The target is a largely helical portion of zinc finger BED domain-containing protein 1. Its binding site spans several helices and their adjoining loops, and mixes nonpolar surface with polar and charged side chains.

Target sequence: MACTERSNIVSKIKAIVTWFKQSCIASEEFRKATTAETKLIQSVPKRWNITYYMIQRFLELRSFINDILFRHVNAPSMLSGSDIAIVSSVLLILRPLELATKEICGDKYCTTSKIIPLVHCIFSNITSVAVKEPVAKEVQKLVLQEMTKRMGPIEHVTTH

Starting design, a three-helix minibinder of 78 residues: QSPLEMMKEQMEDLVEDQEDPDEQFDDLVADFEDVAREIEENGDYSEASLSKALRKLFIALNYAIIKKGIKALAKLAA

All structures and outcomes described here are computed predictions, plausible but untested by experiment. Each variant is made from, and compared with, the best design so far, called the working design. Substituted residues always belong to the binder, and the residues they contact belong to the target.

Changing Glu12 to Asn, Glu47 to Asp and Ile66 to Leu is likely neutral for binding. A salt bridge to target Arg47 becomes a hydrogen bond, Asp47 only grazes Tyr109, and Leu66 keeps Trp48 while exchanging Leu97 for Asn49, Tyr52 and Leu94. The starting sequence remains the working design.

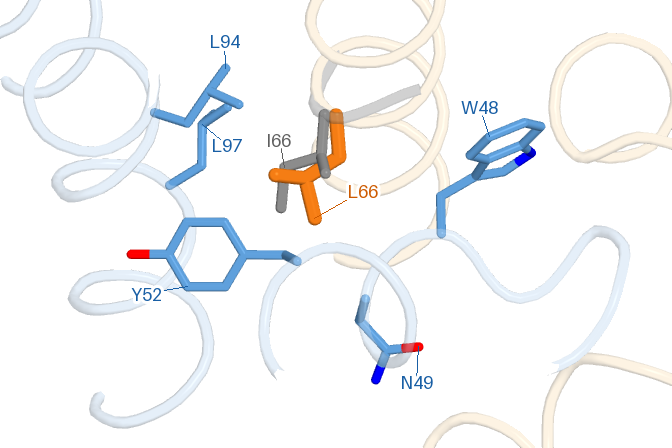
Ile66 to Leu beside target Trp48, Tyr52 and Leu97, with the old side chain gray, the new one orange and target residues blue. Dashes in these pictures mark polar contacts in a single prediction; only those that persist from model to model count as bonds in the text.

Substituting Lys8 to Asn and Glu19 to Arg leaves predicted affinity about as it is. Position 8 trades packing against target Tyr53 for a hydrogen bond to Asn49, and position 19 hardly engages the target in either form. Neither substitution is kept.

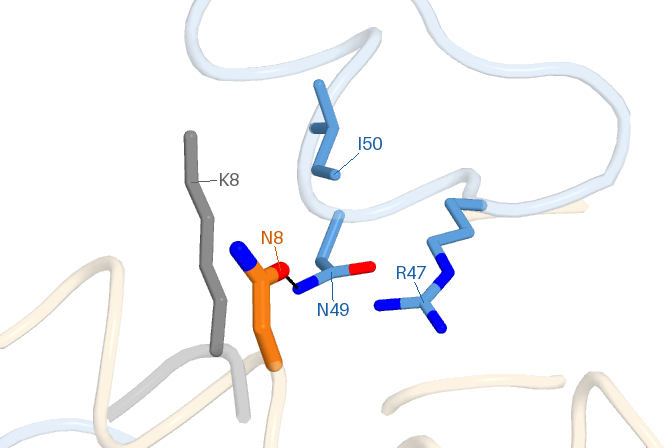
Lys8 to Asn near target Arg47, Asn49 and Ile50, with the old binder overlaid on the new pose.

Carrying Phe25 to Trp and Phe32 to Ile, the modelled complex appears more stable, and this variant becomes the working design. Both positions lose partners, Trp25 retaining only target Arg150 and Ile32 only Val157, so their own contacts do not explain the gain. New contacts elsewhere may contribute, including a hydrogen bond from binder Arg55 to the target backbone at Ile104.

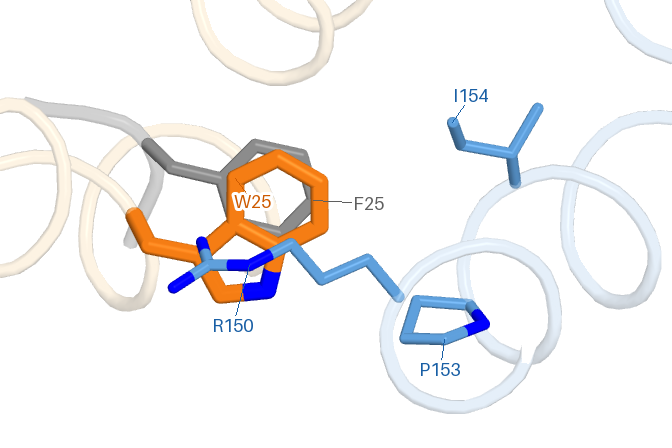
Phe25 to Trp with target Arg150, Pro153 and Ile154.

For the variant with Ile32 to Glu, Phe58 to Val, Ile59 to Gly and Ala64 to Glu, predicted affinity falls. Phe58 fills a hydrophobic pocket formed by target Ala100, Ile104, Ile115, Leu118, Val119 and Ile122, whereas valine reaches only Ile104. Gly59 and Glu64 make no lasting contact, and the binder shifts. The lost packing probably outweighs Glu32's new salt bridge to target Arg150.

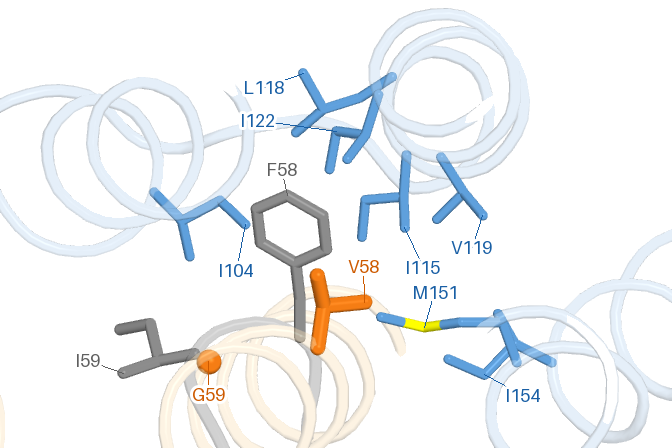
Phe58 to Val and Ile59 to Gly with target Ile104, Ile115 and Ile122.

The net result of Leu54 to Trp, Ile66 to Met, Lys67 to Glu and Leu73 to Phe is likely no change in binding. Phe73 extends to target Ile9, Ile86, Val87 and Val135, but Glu67 nearly releases Trp48, and the repositioned binder loses its Asp22 salt bridge to target Arg150. Gains and losses may cancel, and the working design stands.

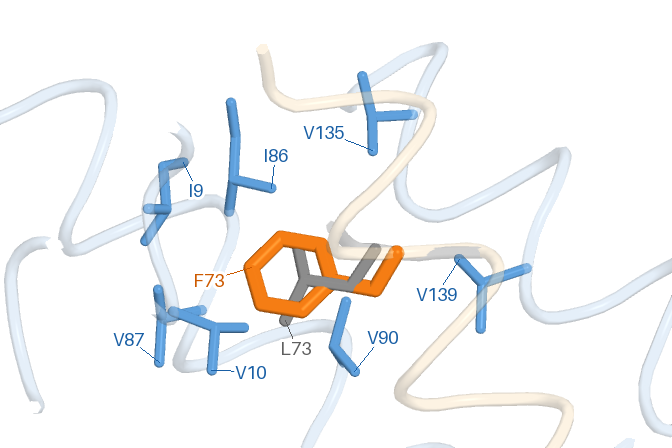
Leu73 to Phe among target Ile9, Val10, Val90 and Val135.

With Ile70 to Arg and Ala74 to Glu, the binder is predicted to bind far worse. Ile70 ordinarily rests against target Val10, Trp48, Thr51 and Tyr52, and Ala74 against Asn8 and Val10. The variant cannot be placed reliably, so its contacts are unknown, but burying two larger, charged side chains here is presumably costly.

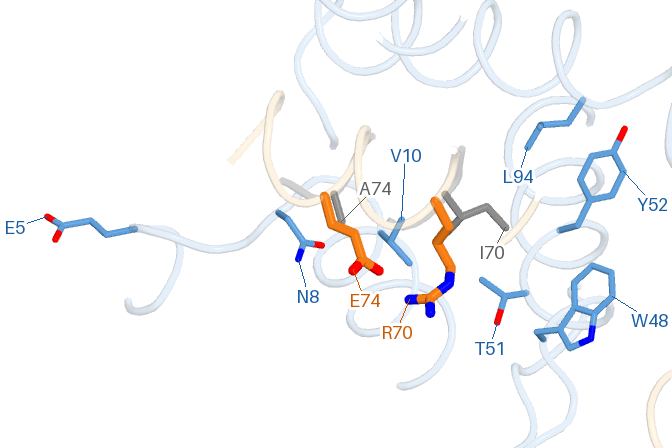
Ile70 to Arg and Ala74 to Glu with target Asn8, Val10 and Tyr52.

Changing Leu61 to Gln, Tyr63 to His and Ala64 to Leu is likely beneficial for binding, and all three are retained. Gln61 gives up target Val119 but meets Met151 and hydrogen-bonds to the Arg150 backbone, as a leucine side chain cannot. His63 hydrogen-bonds to Asn49, which tyrosine only touches, while Leu64 merely brushes Arg150. The binder also resettles, bringing its first helix against target Pro153 and Val157, so the hydrogen bonds may be only part of the explanation.

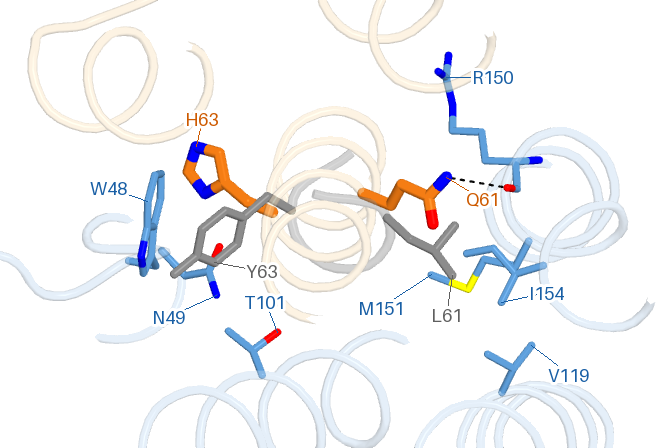
Leu61 to Gln and Tyr63 to His with target Asn49, Arg150 and Met151.

Substituting Pro3 to Glu, Leu64 to Gln and Ile70 to Glu greatly weakens predicted affinity. Glu3 still touches target Val157, and Gln64 lies against Arg150. Glu70 gains a hydrogen bond to the Tyr52 backbone but loses Val10, again suggesting that charge is a poor replacement for nonpolar packing here.

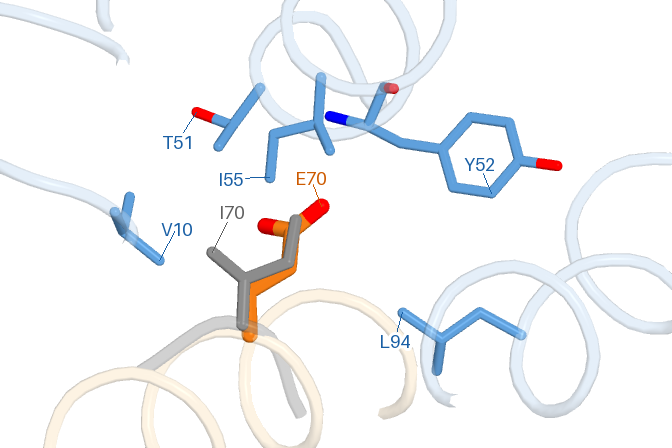
Ile70 to Glu with target Val10, Thr51 and Tyr52.

Carrying Leu14 to His, Glu47 to Tyr and Leu54 to Val, the modelled complex appears much less stable. Position 14 moves from target Arg150 to Ile50, Tyr47 preserves a hydrogen bond to Thr112, and the shorter Val54 exchanges Ile154 for Thr158. Poorer hydrophobic packing may contribute, although these contacts hardly account for so large a loss.

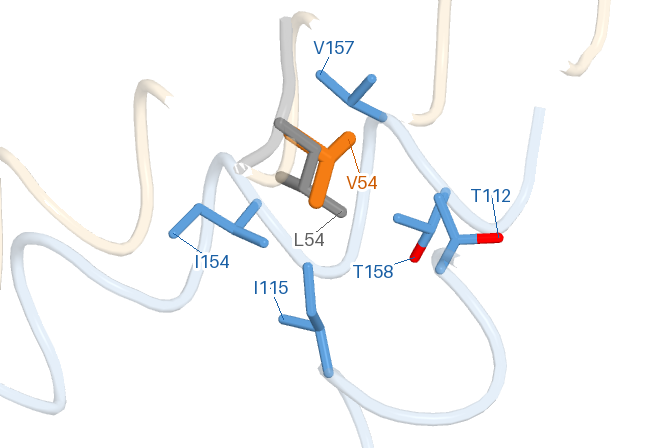
Leu54 to Val with target Thr112, Ile115 and Ile154.

For the variant with Leu28 to Glu, Ser51 to Asp, Arg55 to His and Leu76 to Arg, expected affinity falls. Glu28 loses target Trp48. The long arginine at 55 hydrogen-bonds to the target backbone at Ile104, Cys105 and Asp107, and histidine keeps only the first of these bonds. New polar contacts, from Asp51 to target Thr112 and Arg76 to target Glu138, apparently fail to compensate.

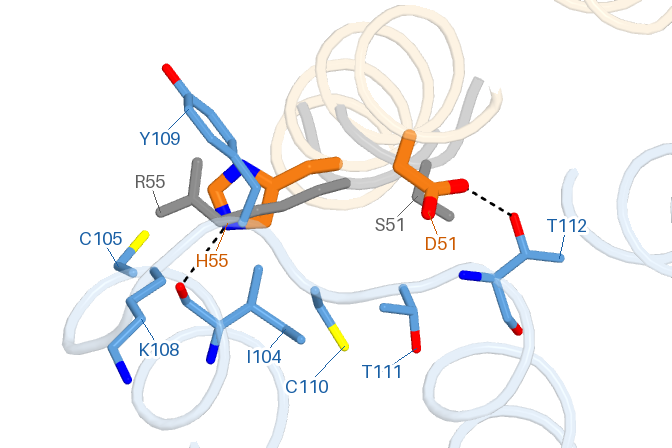
Arg55 to His and Ser51 to Asp with target Ile104, Cys105 and Thr112.

The net result of Leu28 to Ile, His63 to Trp and Ala77 to Val is likely worse binding. Trp63 and Val77 each touch more of the target, yet the hydrogen bond to Asn49 disappears and Ile28 leaves Trp48. Those particular contacts may matter more than added bulk.

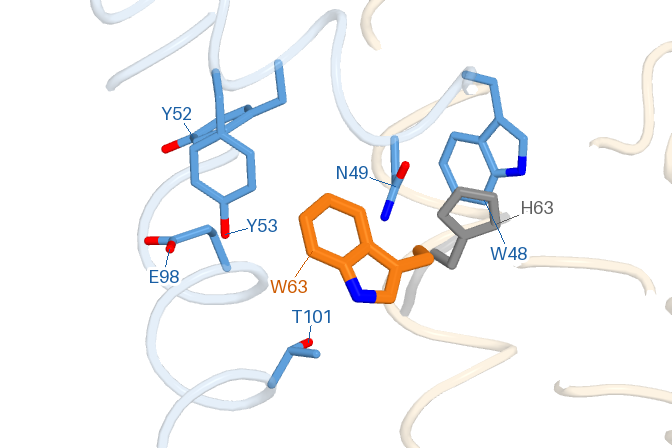
His63 to Trp with target Trp48, Asn49 and Tyr53.

With Ile59 to Met and Leu73 to Tyr, the binder is expected to bind less well. Met59 retains target Ile104 but loses Trp48 and Cys105. Tyr73 reaches the same nonpolar cluster as the earlier phenylalanine, but brings a hydroxyl that may be costly to bury. Either substitution could be responsible.

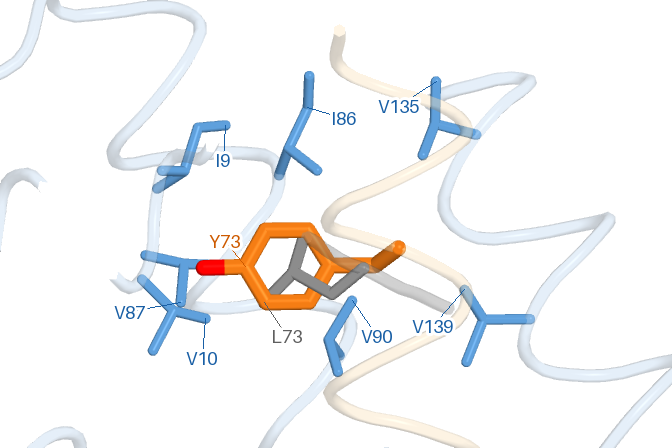
Leu73 to Tyr among target Ile9, Ile86, Val90 and Val135.

Changing Met6 to Lys and Leu76 to Phe is likely neutral for binding. Lysine largely gives up methionine's packing against target Pro153 and Val157, while Phe76 keeps Val135 and adds a main-chain hydrogen bond with Ile9. These effects may offset each other, and neither substitution is kept.

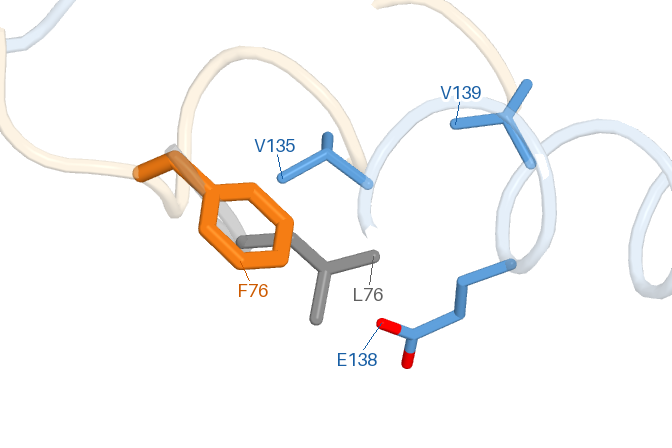
Leu76 to Phe with target Val135, Glu138 and Val139.

Substituting Glu9 to Gln, Trp25 to Phe, Leu64 to Phe and Lys68 to Arg improves predicted affinity, giving a new working design. Positions 9 and 25 have little or no target contact before or after. Phe64 settles against target Arg150, plausibly because an aromatic face suits that cationic side chain, and Arg68 preserves the salt bridge to Glu146, still close to the like charge of Arg150. No single substitution can be credited.

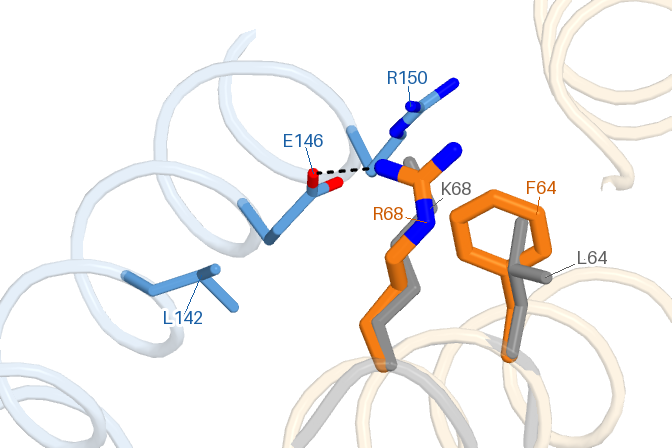
Lys68 to Arg and Leu64 to Phe with target Leu142, Glu146 and Arg150.

Carrying Glu47 to Leu, Phe64 to Thr and Ala78 to Met, the modelled complex appears less stable. Leu47 gains packing against target Thr112 and Thr158, and position 78 stays peripheral. Thr64 still touches target Arg150, but binder Leu14 and Asp17 no longer pack there, so thinner coverage of that arginine may underlie the decline.

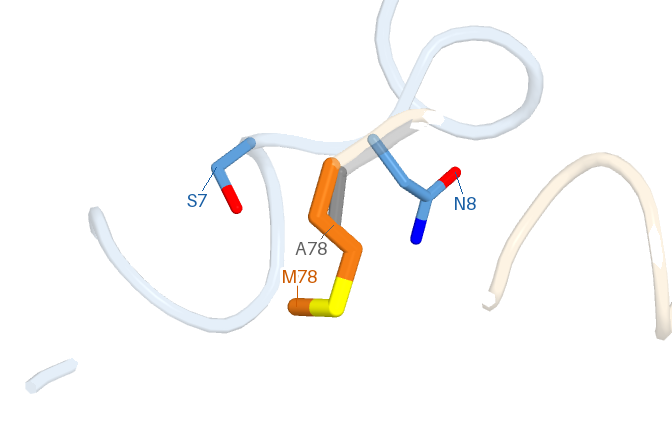
Ala78 to Met near target Ser7 and Asn8.

For the variant with Leu54 to Phe, Ile66 to Tyr, Gly69 to Met and Ala77 to Val, predicted affinity falls sharply. All four residues grow, and Met69 presses against target Leu94, Val139, Leu142 and Val143, which glycine only skims. Binder His63 loses its hydrogen bond to Asn49 and Ile70 its contact with Val10, suggesting that the extra volume disturbs the seating of the third helix.

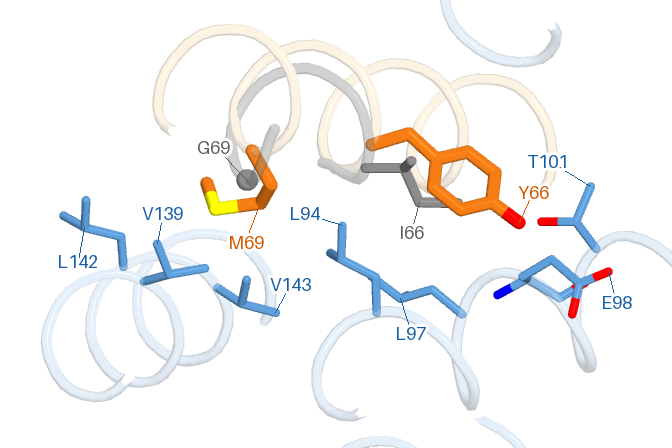
Ile66 to Tyr and Gly69 to Met with target Leu94, Leu97 and Leu142.

The net result of Leu28 to Ile, Ile70 to Thr and Leu76 to Pro is likely worse binding. Ile28 keeps target Trp48 this time, but the smaller, more polar Thr70 loses Val10 and Tyr52. Pro76 leaves Val135 and may distort the helix end, where binder Ala74 and Ala77 also lose contacts.

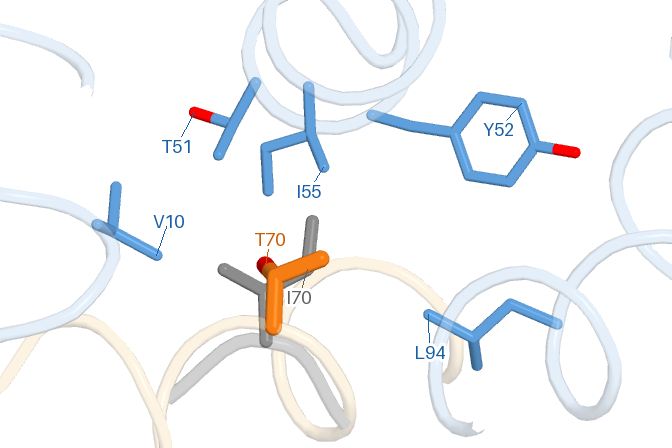
Ile70 to Thr with target Val10, Thr51 and Tyr52.

The best design overall carries Glu9 to Gln, Phe32 to Ile, Leu61 to Gln, Tyr63 to His, Ala64 to Phe and Lys68 to Arg, with position 25 restored to phenylalanine. It is predicted to bind far better than the starting design, through a confidently modelled interface.

Final sequence: QSPLEMMKQQMEDLVEDQEDPDEQFDDLVADIEDVAREIEENGDYSEASLSKALRKLFIAQNHFIIKRGIKALAKLAA

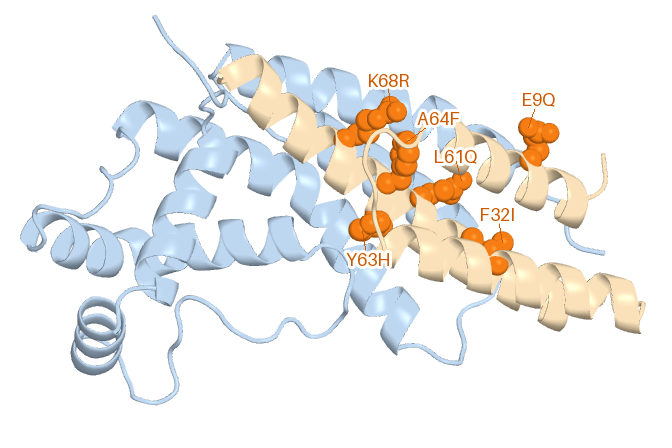
The final complex, with the target pale blue, the binder pale orange and side chains that differ from the start as orange spheres.

The predictions favor a binder whose third helix carries the interface, though grouped substitutions make each position's role an inference. Nonpolar side chains suit binder positions 54, 58, 59, 65, 66, 70 and 73, notably Phe58 in the pocket around target Ile115 and Ile70 against target Val10 and Tyr52. Around these, the favored binder offers hydrogen bonds from Arg55 and Gln61 to the target backbone and from His63 to target Asn49, an aromatic ring at 64 beside target Arg150, and a positive charge at 68 facing target Glu146. The predictions disfavor charged or polar residues at 70, smaller side chains at 54, 58 and 59, combined bulk around Gly69, and proline near the end of this helix.